Side-chain swaps in a nanobody against a helix-turn-helix regulator

The target is a bacterial helix-turn-helix transcriptional regulator, or possibly one domain of it: MAQLVEITNLNRSYLIRVFRQAVGMPPFTYLNQIRVRKAKQFLEKGMSVADAAIAVGMSDQSHLTRHFKRIFGITPGCYRKMSTSFKTD

The starting nanobody, numbered sequentially along its chain, is: EVQLVESGGGLVQPGGSLRLSCAASGGTISNYLMGWFRQAPGKEREFVAAIEDSEGLIAYADSVKGRFTISADNSKNTAYLQMNSLKPEDTAVYYCAKIKGGGNRDWGQGTLVTVSS

Predicted complex (target, then binder):
């Protein structure tokens, strides 16, 4: 990561602008949406919030909770409980 | 009750490869999230990889991405973890788990992987 950023440092602002124009949002916002959407799928299958955070490349459960709540309006723990409460076997 | 039996662990040199198997009996792995976890001595168990083959759902911990490949063969009721480019820090007991709703999990007994010269 650091080596790639060092090589392309002068073009960082330009790459962010091009990405925003093409995708309609900043790269970090887009990445977080992808991560949260994938985490939602893992939670539906019964994965713990802590494991789901690691699985999607977030630093910890608190990081996932913050972004998940922002996007879906409820915590990932609440979502997991709701989505798995009817899957008893 | 499903029983999970891991195999394929052993002693391997750095840079080497191992393939772990998790054979299930008494229940199916189809449509369930199957996971590999590991626990090094004196450390907490950590997530390694997970697969739910029917929906194409696959994930890896960052520490193993590009080196490990999880797969499942539903006809053999078995999940696999191909481990390449092994490092001393990969040394751990590896556990397979069938992950179910409500936080319930079926665990195997574990298989030891030692990466040392």
């Amino acid at each position: 990561m650091a080596q790639l950023v060092e090589i392309t440092n002068l073009n960082r602002s330009y790459l962010i602008r091009v990405f925003r124009q093409a995708v309609g949002m900043p790269p970090f916002t887009y990445l977080n949406q992808i991560r949260v959407r994938k985490a939602k799928q893992f939670l539906e299958k019964g994965m713990s919030v802590a494991d789901a955070a690691i699985a999607v490349g977030m630093s910890d459960q608190s990081h996932l909770t913050r972004h998940f709540k922002r996007i879906f309006g409820i915590t990932p723990g609440c979502y997991r409980k709701m989505s798995t409460s009817f899957k008893t076997d | 009750e499903v029983q999970l039996v891991e195999s394929g662990g052993g002693l391997v040199q750095p840079g080497g490869s191992l393939r772990l198997s998790c054979a299930a009996s008494g229940g199916t792995i189809s449509n369930y999230l199957m996971g590999w976890f590991r626990q090094a001595p004196g450390k907490e168990r950590e997530f390694v990889a997970a697969i739910e083959d029917s929906e194409g759902l696959i994930a890896y911990a960052d520490s193993v991405k590009g080196r490990f490949t999880i797969s499942a063969d539903n006809s053999k009721n078995t999940a696999y973890l191909q481990m390449n480019s092994l490092k001393p820090e990969d040394t751990a007991v590896y556990y397979c788990a069938k992950i179910k709703g409500g936080g319930n999990r079926d665990w195997g007994q574990g298989t030891l992987v030692t990466v040392s010269s």

All structures here are computed, and every verdict on binding comes from a prediction rather than a measurement.

What does I99R do to the starting design, our first reference? Ile99, in the binder's CDR3 loop, rests against the target's Gly46. Predicted affinity falls sharply, and the mutant cannot be placed reliably on the target. A long, charged side chain probably fits poorly against a glycine, where the surface is mostly backbone.

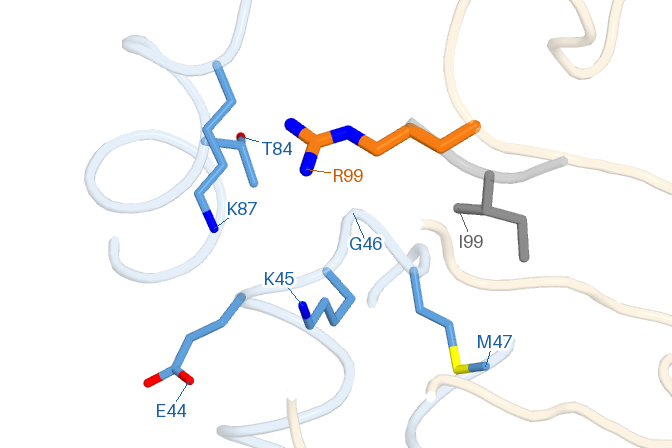
I99R laid onto the earlier pose near target Gly46 and Met47, with the old side chain gray, the new one orange and target residues blue. The close-ups each come from a single predicted structure, whose polar contacts are dashed; some don't hold up in repeat predictions, and the text doesn't count them.

How does K100W fare next door? The binder's Lys100 only grazes target Lys45, Gly46 and Asp89. Predicted binding is about the same, so the reference stays. Tryptophan just brushes Lys45 and Gly46, apparently too peripheral for its large ring to matter, while binder Phe47 picks up target Ile54.

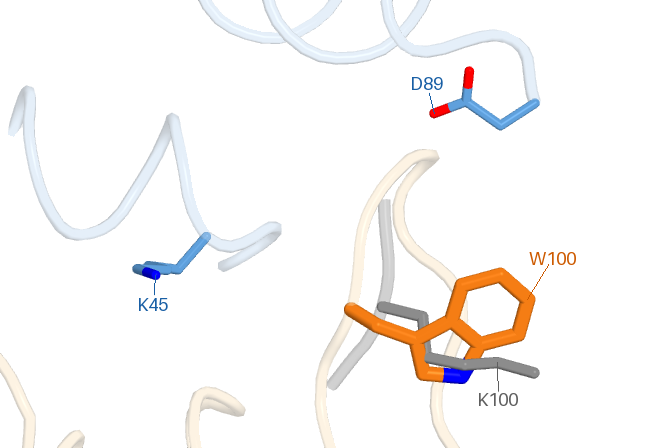
K100W with target Lys45 and Asp89.

What happens with L33V in CDR1? The binder's Leu33 sits against target Phe42, Lys45 and Met47. This mutant is expected to be a weaker binder, and its placement is uncertain. Valine is a carbon shorter and may not reach far enough into this largely hydrophobic patch.

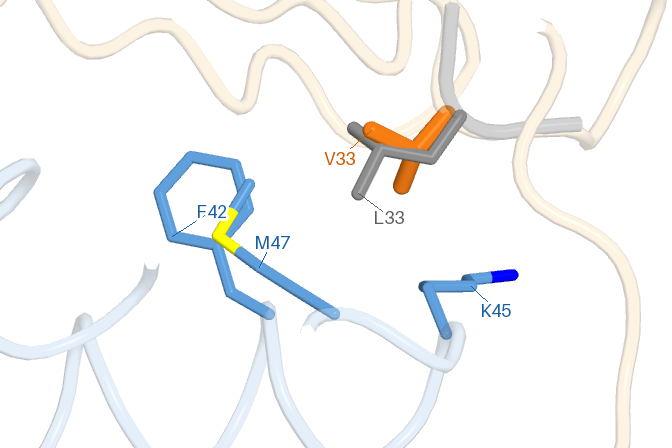
L33V with target Phe42, Lys45 and Met47.

And L57T, in CDR2? The binder's Leu57 lies on Gln41 and Phe42 of a target helix. The calculation strongly disfavors the swap and settles on no dependable arrangement. Threonine, smaller and polar, likely gives up the close hydrophobic fit that leucine makes with the phenylalanine ring.

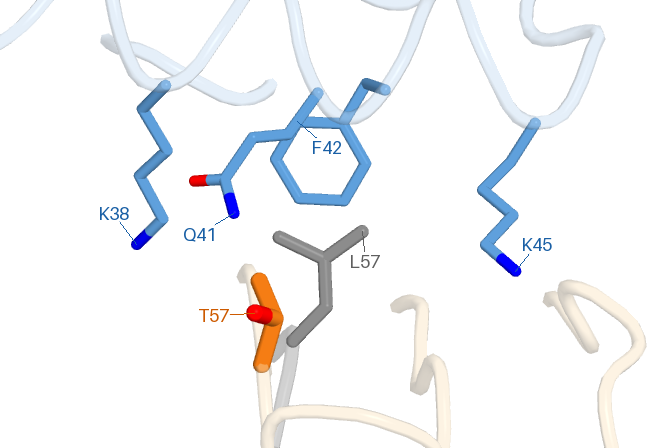
L57T laid onto the earlier pose beside target Gln41 and Phe42.

What comes of N31Q+L33W+G101T? The binder's Asn31 skims target Lys45, its Leu33 covers Phe42, Lys45 and Met47, and its Gly101 lightly meets Lys45, Gly46 and Thr84. Predicted binding is much weaker, with no trustworthy model of the complex. Tryptophan could crowd the space leucine fills, but the swaps cannot be judged separately.

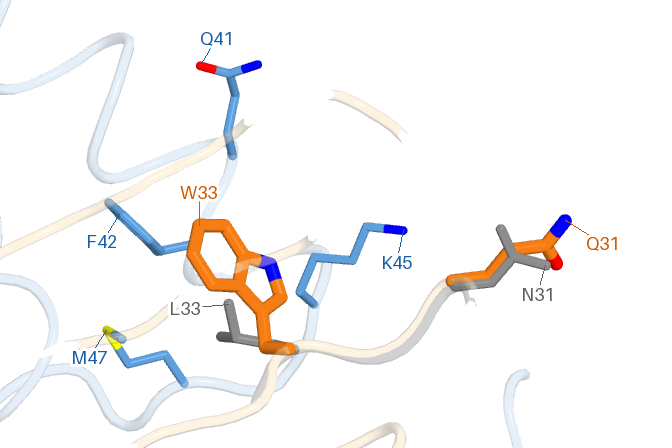
L33W and N31Q laid onto the earlier pose near target Phe42, Lys45 and Met47.

Where does E52L lead? Glu52, in the binder's CDR2, lies against target Lys45. The swap is expected to reduce affinity greatly, and the binding geometry becomes unclear. Leucine can touch a lysine's carbon chain but offers nothing to its charged tip, which suggests a need for a polar neighbor.

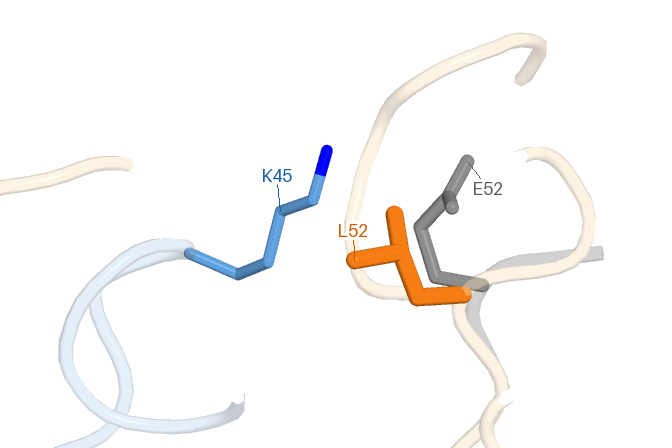
E52L laid onto the earlier pose beside target Lys45.

What about G101R? Gly101, in the binder's CDR3, makes only glancing contact with target Lys45, Gly46 and Thr84. Predicted affinity rises, and this mutant becomes the reference. Arg101 leans on target Lys87 and makes a backbone hydrogen bond with Asp89. Elsewhere, binder Tyr32 loses its hydrogen bond to Asp89, and binder Phe47 gains target Ile54. The added reach seems to outweigh having a positive charge near target Lys45 and Lys87.

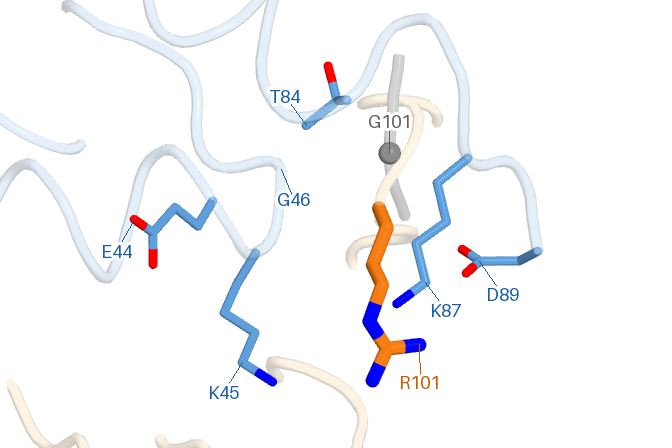
G101R with target Lys45, Lys87 and Asp89.

How does the calculation treat R105Q? Arg105, also in CDR3, forms a salt bridge with target Asp51. Predicted binding is far weaker, and no convincing complex emerges. Glutamine can still make hydrogen bonds, so the loss probably reflects arginine's charge and length.

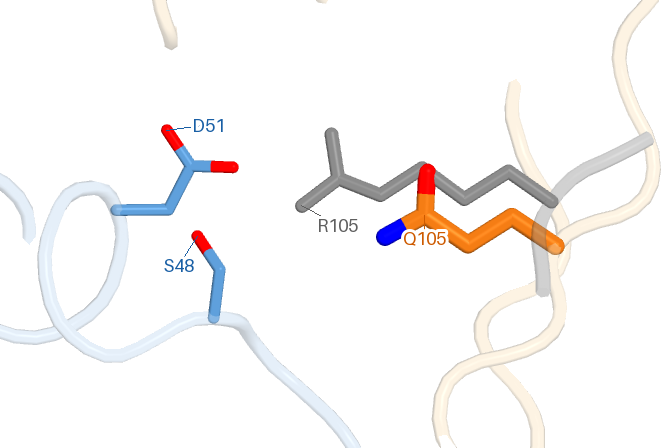
R105Q with target Ser48 and Asp51.

What does Y32S+E52H+K100W bring? In the reference, binder Tyr32 and Lys100 both touch target Asp89, and binder Glu52 touches Lys45. The combination is favored by the calculation and is carried forward as the reference. Ser32 has no consistent partner, His52 stays against Lys45, Trp100 remains peripheral, and binder Arg101 now rests on Asp89. K100W alone was neutral earlier, which hints at the other swaps, but neither is isolated.

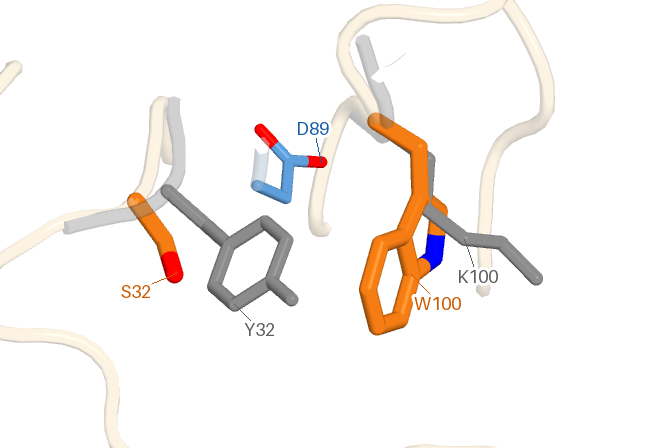
K100W and Y32S with target Asp89.

What is the effect of A59G? The methyl group of Ala59, in the binder's CDR2, sits by target Phe42 and Ala55. The swap is expected to enhance affinity, making this the new reference. Gly59 has only faint contact with target Lys38, Phe42 and Ala55, but neighboring binder Tyr60 gains a hydrogen bond to Ala55, backbone to backbone. Removing the methyl plausibly lets the two main chains approach each other.

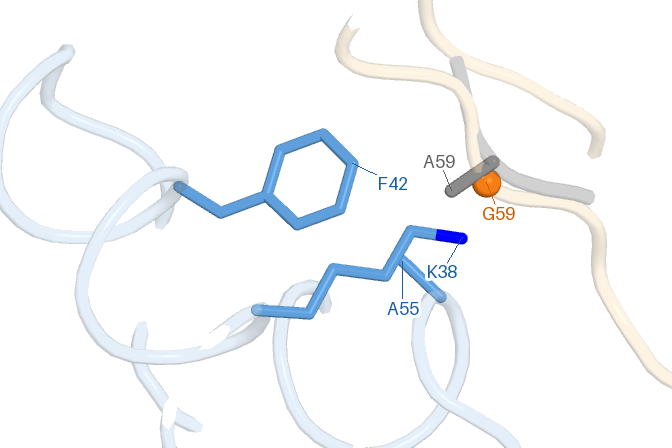
A59G with target Lys38, Phe42 and Ala55.

How does H52E+E55D+G102R compare? Binder His52 touches target Lys45, binder Glu55 forms a salt bridge with that same lysine, and Gly102 in CDR3 has no regular partner. Predicted affinity is essentially unchanged, and the reference is kept. Glu52 and Asp55 both form salt bridges with Lys45, while Arg102 hydrogen-bonds to the backbone of target Lys87. The extra polar contacts may only repay the cost of displacing water from charged groups.

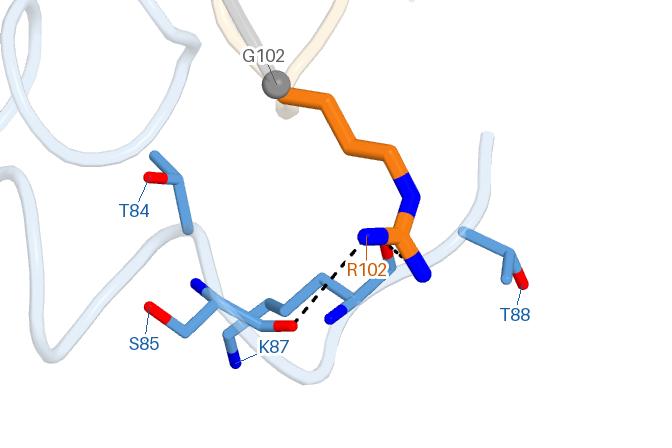
G102R with target Thr84, Ser85, Lys87 and Thr88.

What follows from L57I+I58Y+R105Y? Binder Leu57 now touches target Lys38, Gln41 and Phe42, binder Ile58 has a backbone hydrogen bond with Lys38, and Arg105 pairs with target Asp51. This mutant is expected to be a much weaker binder. The nanobody shifts, bringing Ile57 to target Phe86, Tyr58 to Lys87, and Tyr105 to Phe72 and Ile74. Binder Phe47 leaves target Met47, and Tyr60 loses its bond to Ala55. Removing the salt bridge likely contributes, given R105Q, though the other swaps may too.

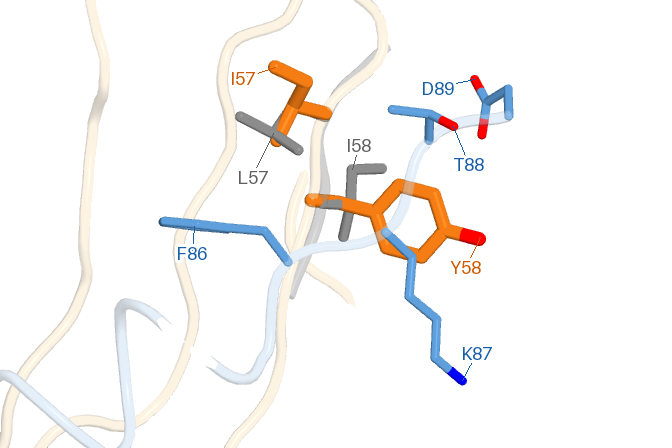
L57I and I58Y near target Phe86 and Lys87, with the old binder laid onto the new pose.

And H52Y+I99A+R101Y? The binder's His52 contacts target Lys45, its Ile99 covers Gly46 and Met47, and its Arg101 spans Lys45, Lys87 and Asp89. Predicted affinity falls steeply, leaving the docking in doubt. Alanine would cover less of the target's loop and the tyrosines may fit badly, but the blame cannot be divided.

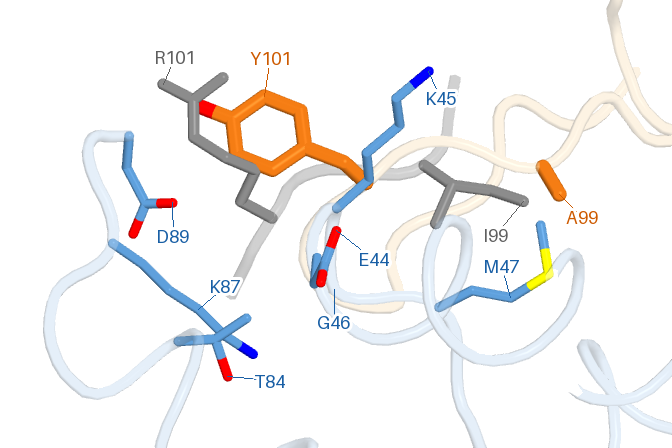
R101Y and I99A with target Lys45, Gly46, Met47, Lys87 and Asp89.

What does L33I change? Binder Leu33 still sits on target Phe42, Lys45 and Met47. The calculation has no real preference, so leucine stays. Ile33 keeps the same partners. Elsewhere, binder Phe37 reaches target Asp51 and binder Arg105 hydrogen-bonds to Ser48, while binder Phe47 lets go of Met47. Taken with the valine result, this suggests that size matters more here than branching.

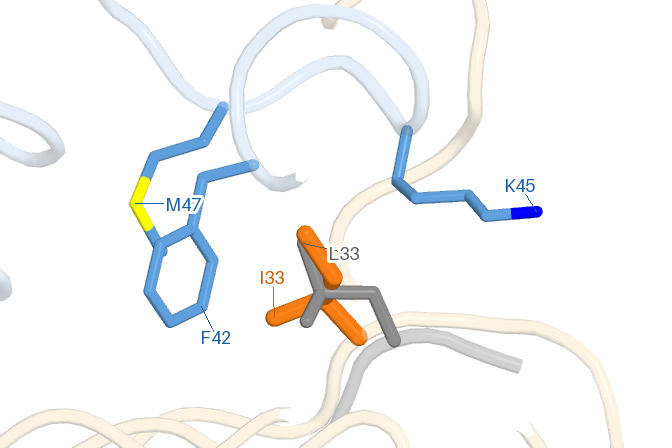
L33I with target Phe42, Lys45 and Met47.

How does I99D play out? The binder's Ile99 lies across target Gly46 and Met47. The swap is heavily disfavored by the calculation. Asp99 finds no lasting contact, and although binder Trp100 reaches Met47, binder Phe47 loses Met47 and Asp51, and the salt bridge from Arg105 to Asp51 breaks. A carboxylate probably prefers water to this nonpolar spot, unsettling nearby contacts as well.

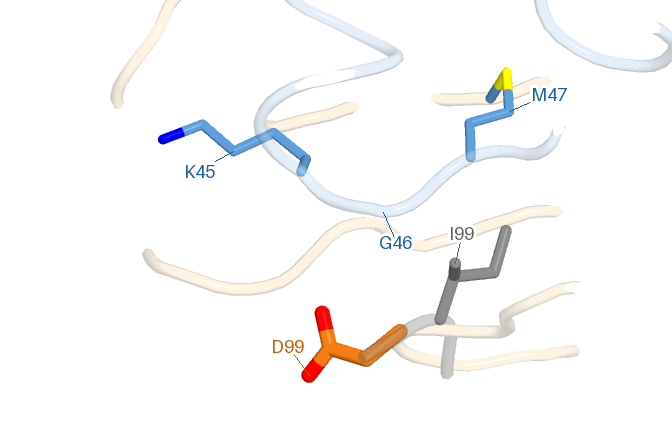
I99D with target Lys45, Gly46 and Met47.

What of I99K, at the same position? It too replaces the isoleucine resting on target Gly46 and Met47. Predicted binding is much weaker, and the mutant has no well-defined position on the target. With arginine, aspartate and lysine all disfavored, the likeliest reading is that this site rejects charge of either sign.

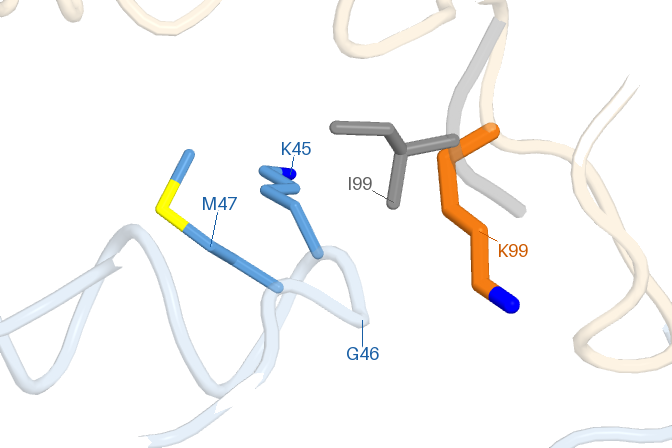
I99K laid onto the earlier pose by target Lys45, Gly46 and Met47.

Where does L57Y leave the design? Binder Leu57 nestles against target Lys38, Gln41 and Phe42. A large drop in affinity is predicted, and the modelled complex is unreliable. Tyrosine may be too bulky where threonine was too small or polar, pointing to a site that suits leucine's shape.

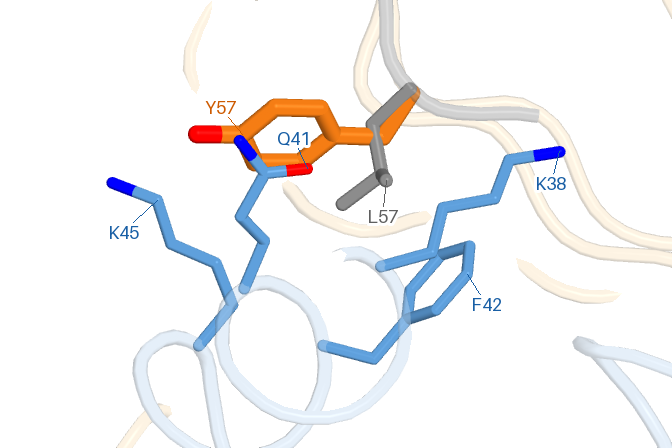
L57Y with target Lys38, Gln41, Phe42 and Lys45.

What does R101K do? Binder Arg101 touches target Lys45, Asp89 and the similarly charged Lys87. Predicted affinity holds about level, and arginine is retained. Lys101 keeps only the contact with Lys45, so a long, positive side chain may matter more than arginine's particular contacts with Lys87 and Asp89.

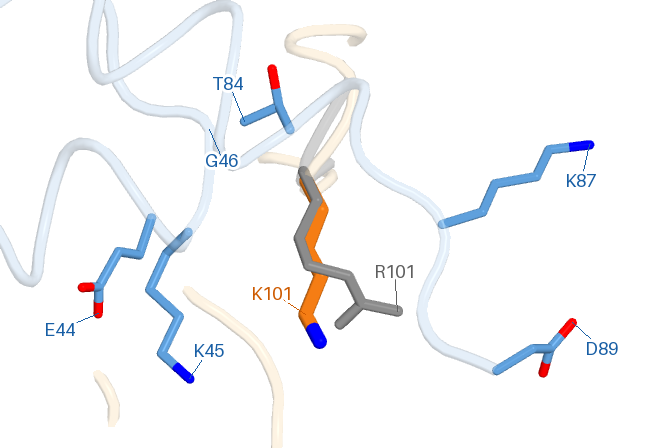
R101K with target Lys45, Lys87 and Asp89.

The best design overall carries Y32S+E52H+A59G+K100W+G101R. It is expected to be a far stronger binder than the starting nanobody, although its interface is predicted with only moderate confidence. Its sequence is: EVQLVESGGGLVQPGGSLRLSCAASGGTISNSLMGWFRQAPGKEREFVAAIHDSEGLIGYADSVKGRFTISADNSKNTAYLQMNSLKPEDTAVYYCAKIWRGGNRDWGQGTLVTVSS

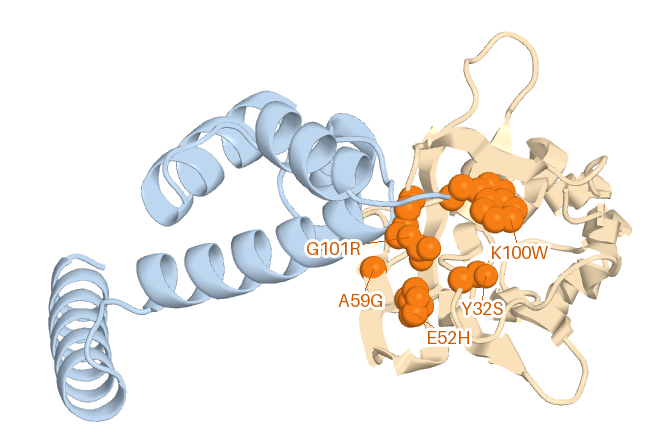
The final complex, with the target pale blue, the binder pale orange and the side chains that differ from the start as orange spheres.

For this target, the predictions favor medium-sized hydrophobic side chains over the stretch from Phe42 to Met47. On the binder, that means leucine or isoleucine at 33, leucine at 57 and isoleucine at 99. Framework Phe47, never swapped, extends the cover to target Ile54 and Ala55. Glycine is preferred to alanine at binder position 59, apparently letting the Tyr60 backbone bond to target Ala55.

Around that core, the predictions favor binder Arg105 paired with target Asp51, and arginine or lysine at 101. Target Lys45 is well served by histidine or glutamate at binder position 52 and an acidic residue at 55. Position 100 accepts lysine or tryptophan. The changes to avoid, by these calculations, are a charge at 99, a smaller side chain at 33, threonine or tyrosine at 57, leucine at 52 and loss of the salt bridge at 105.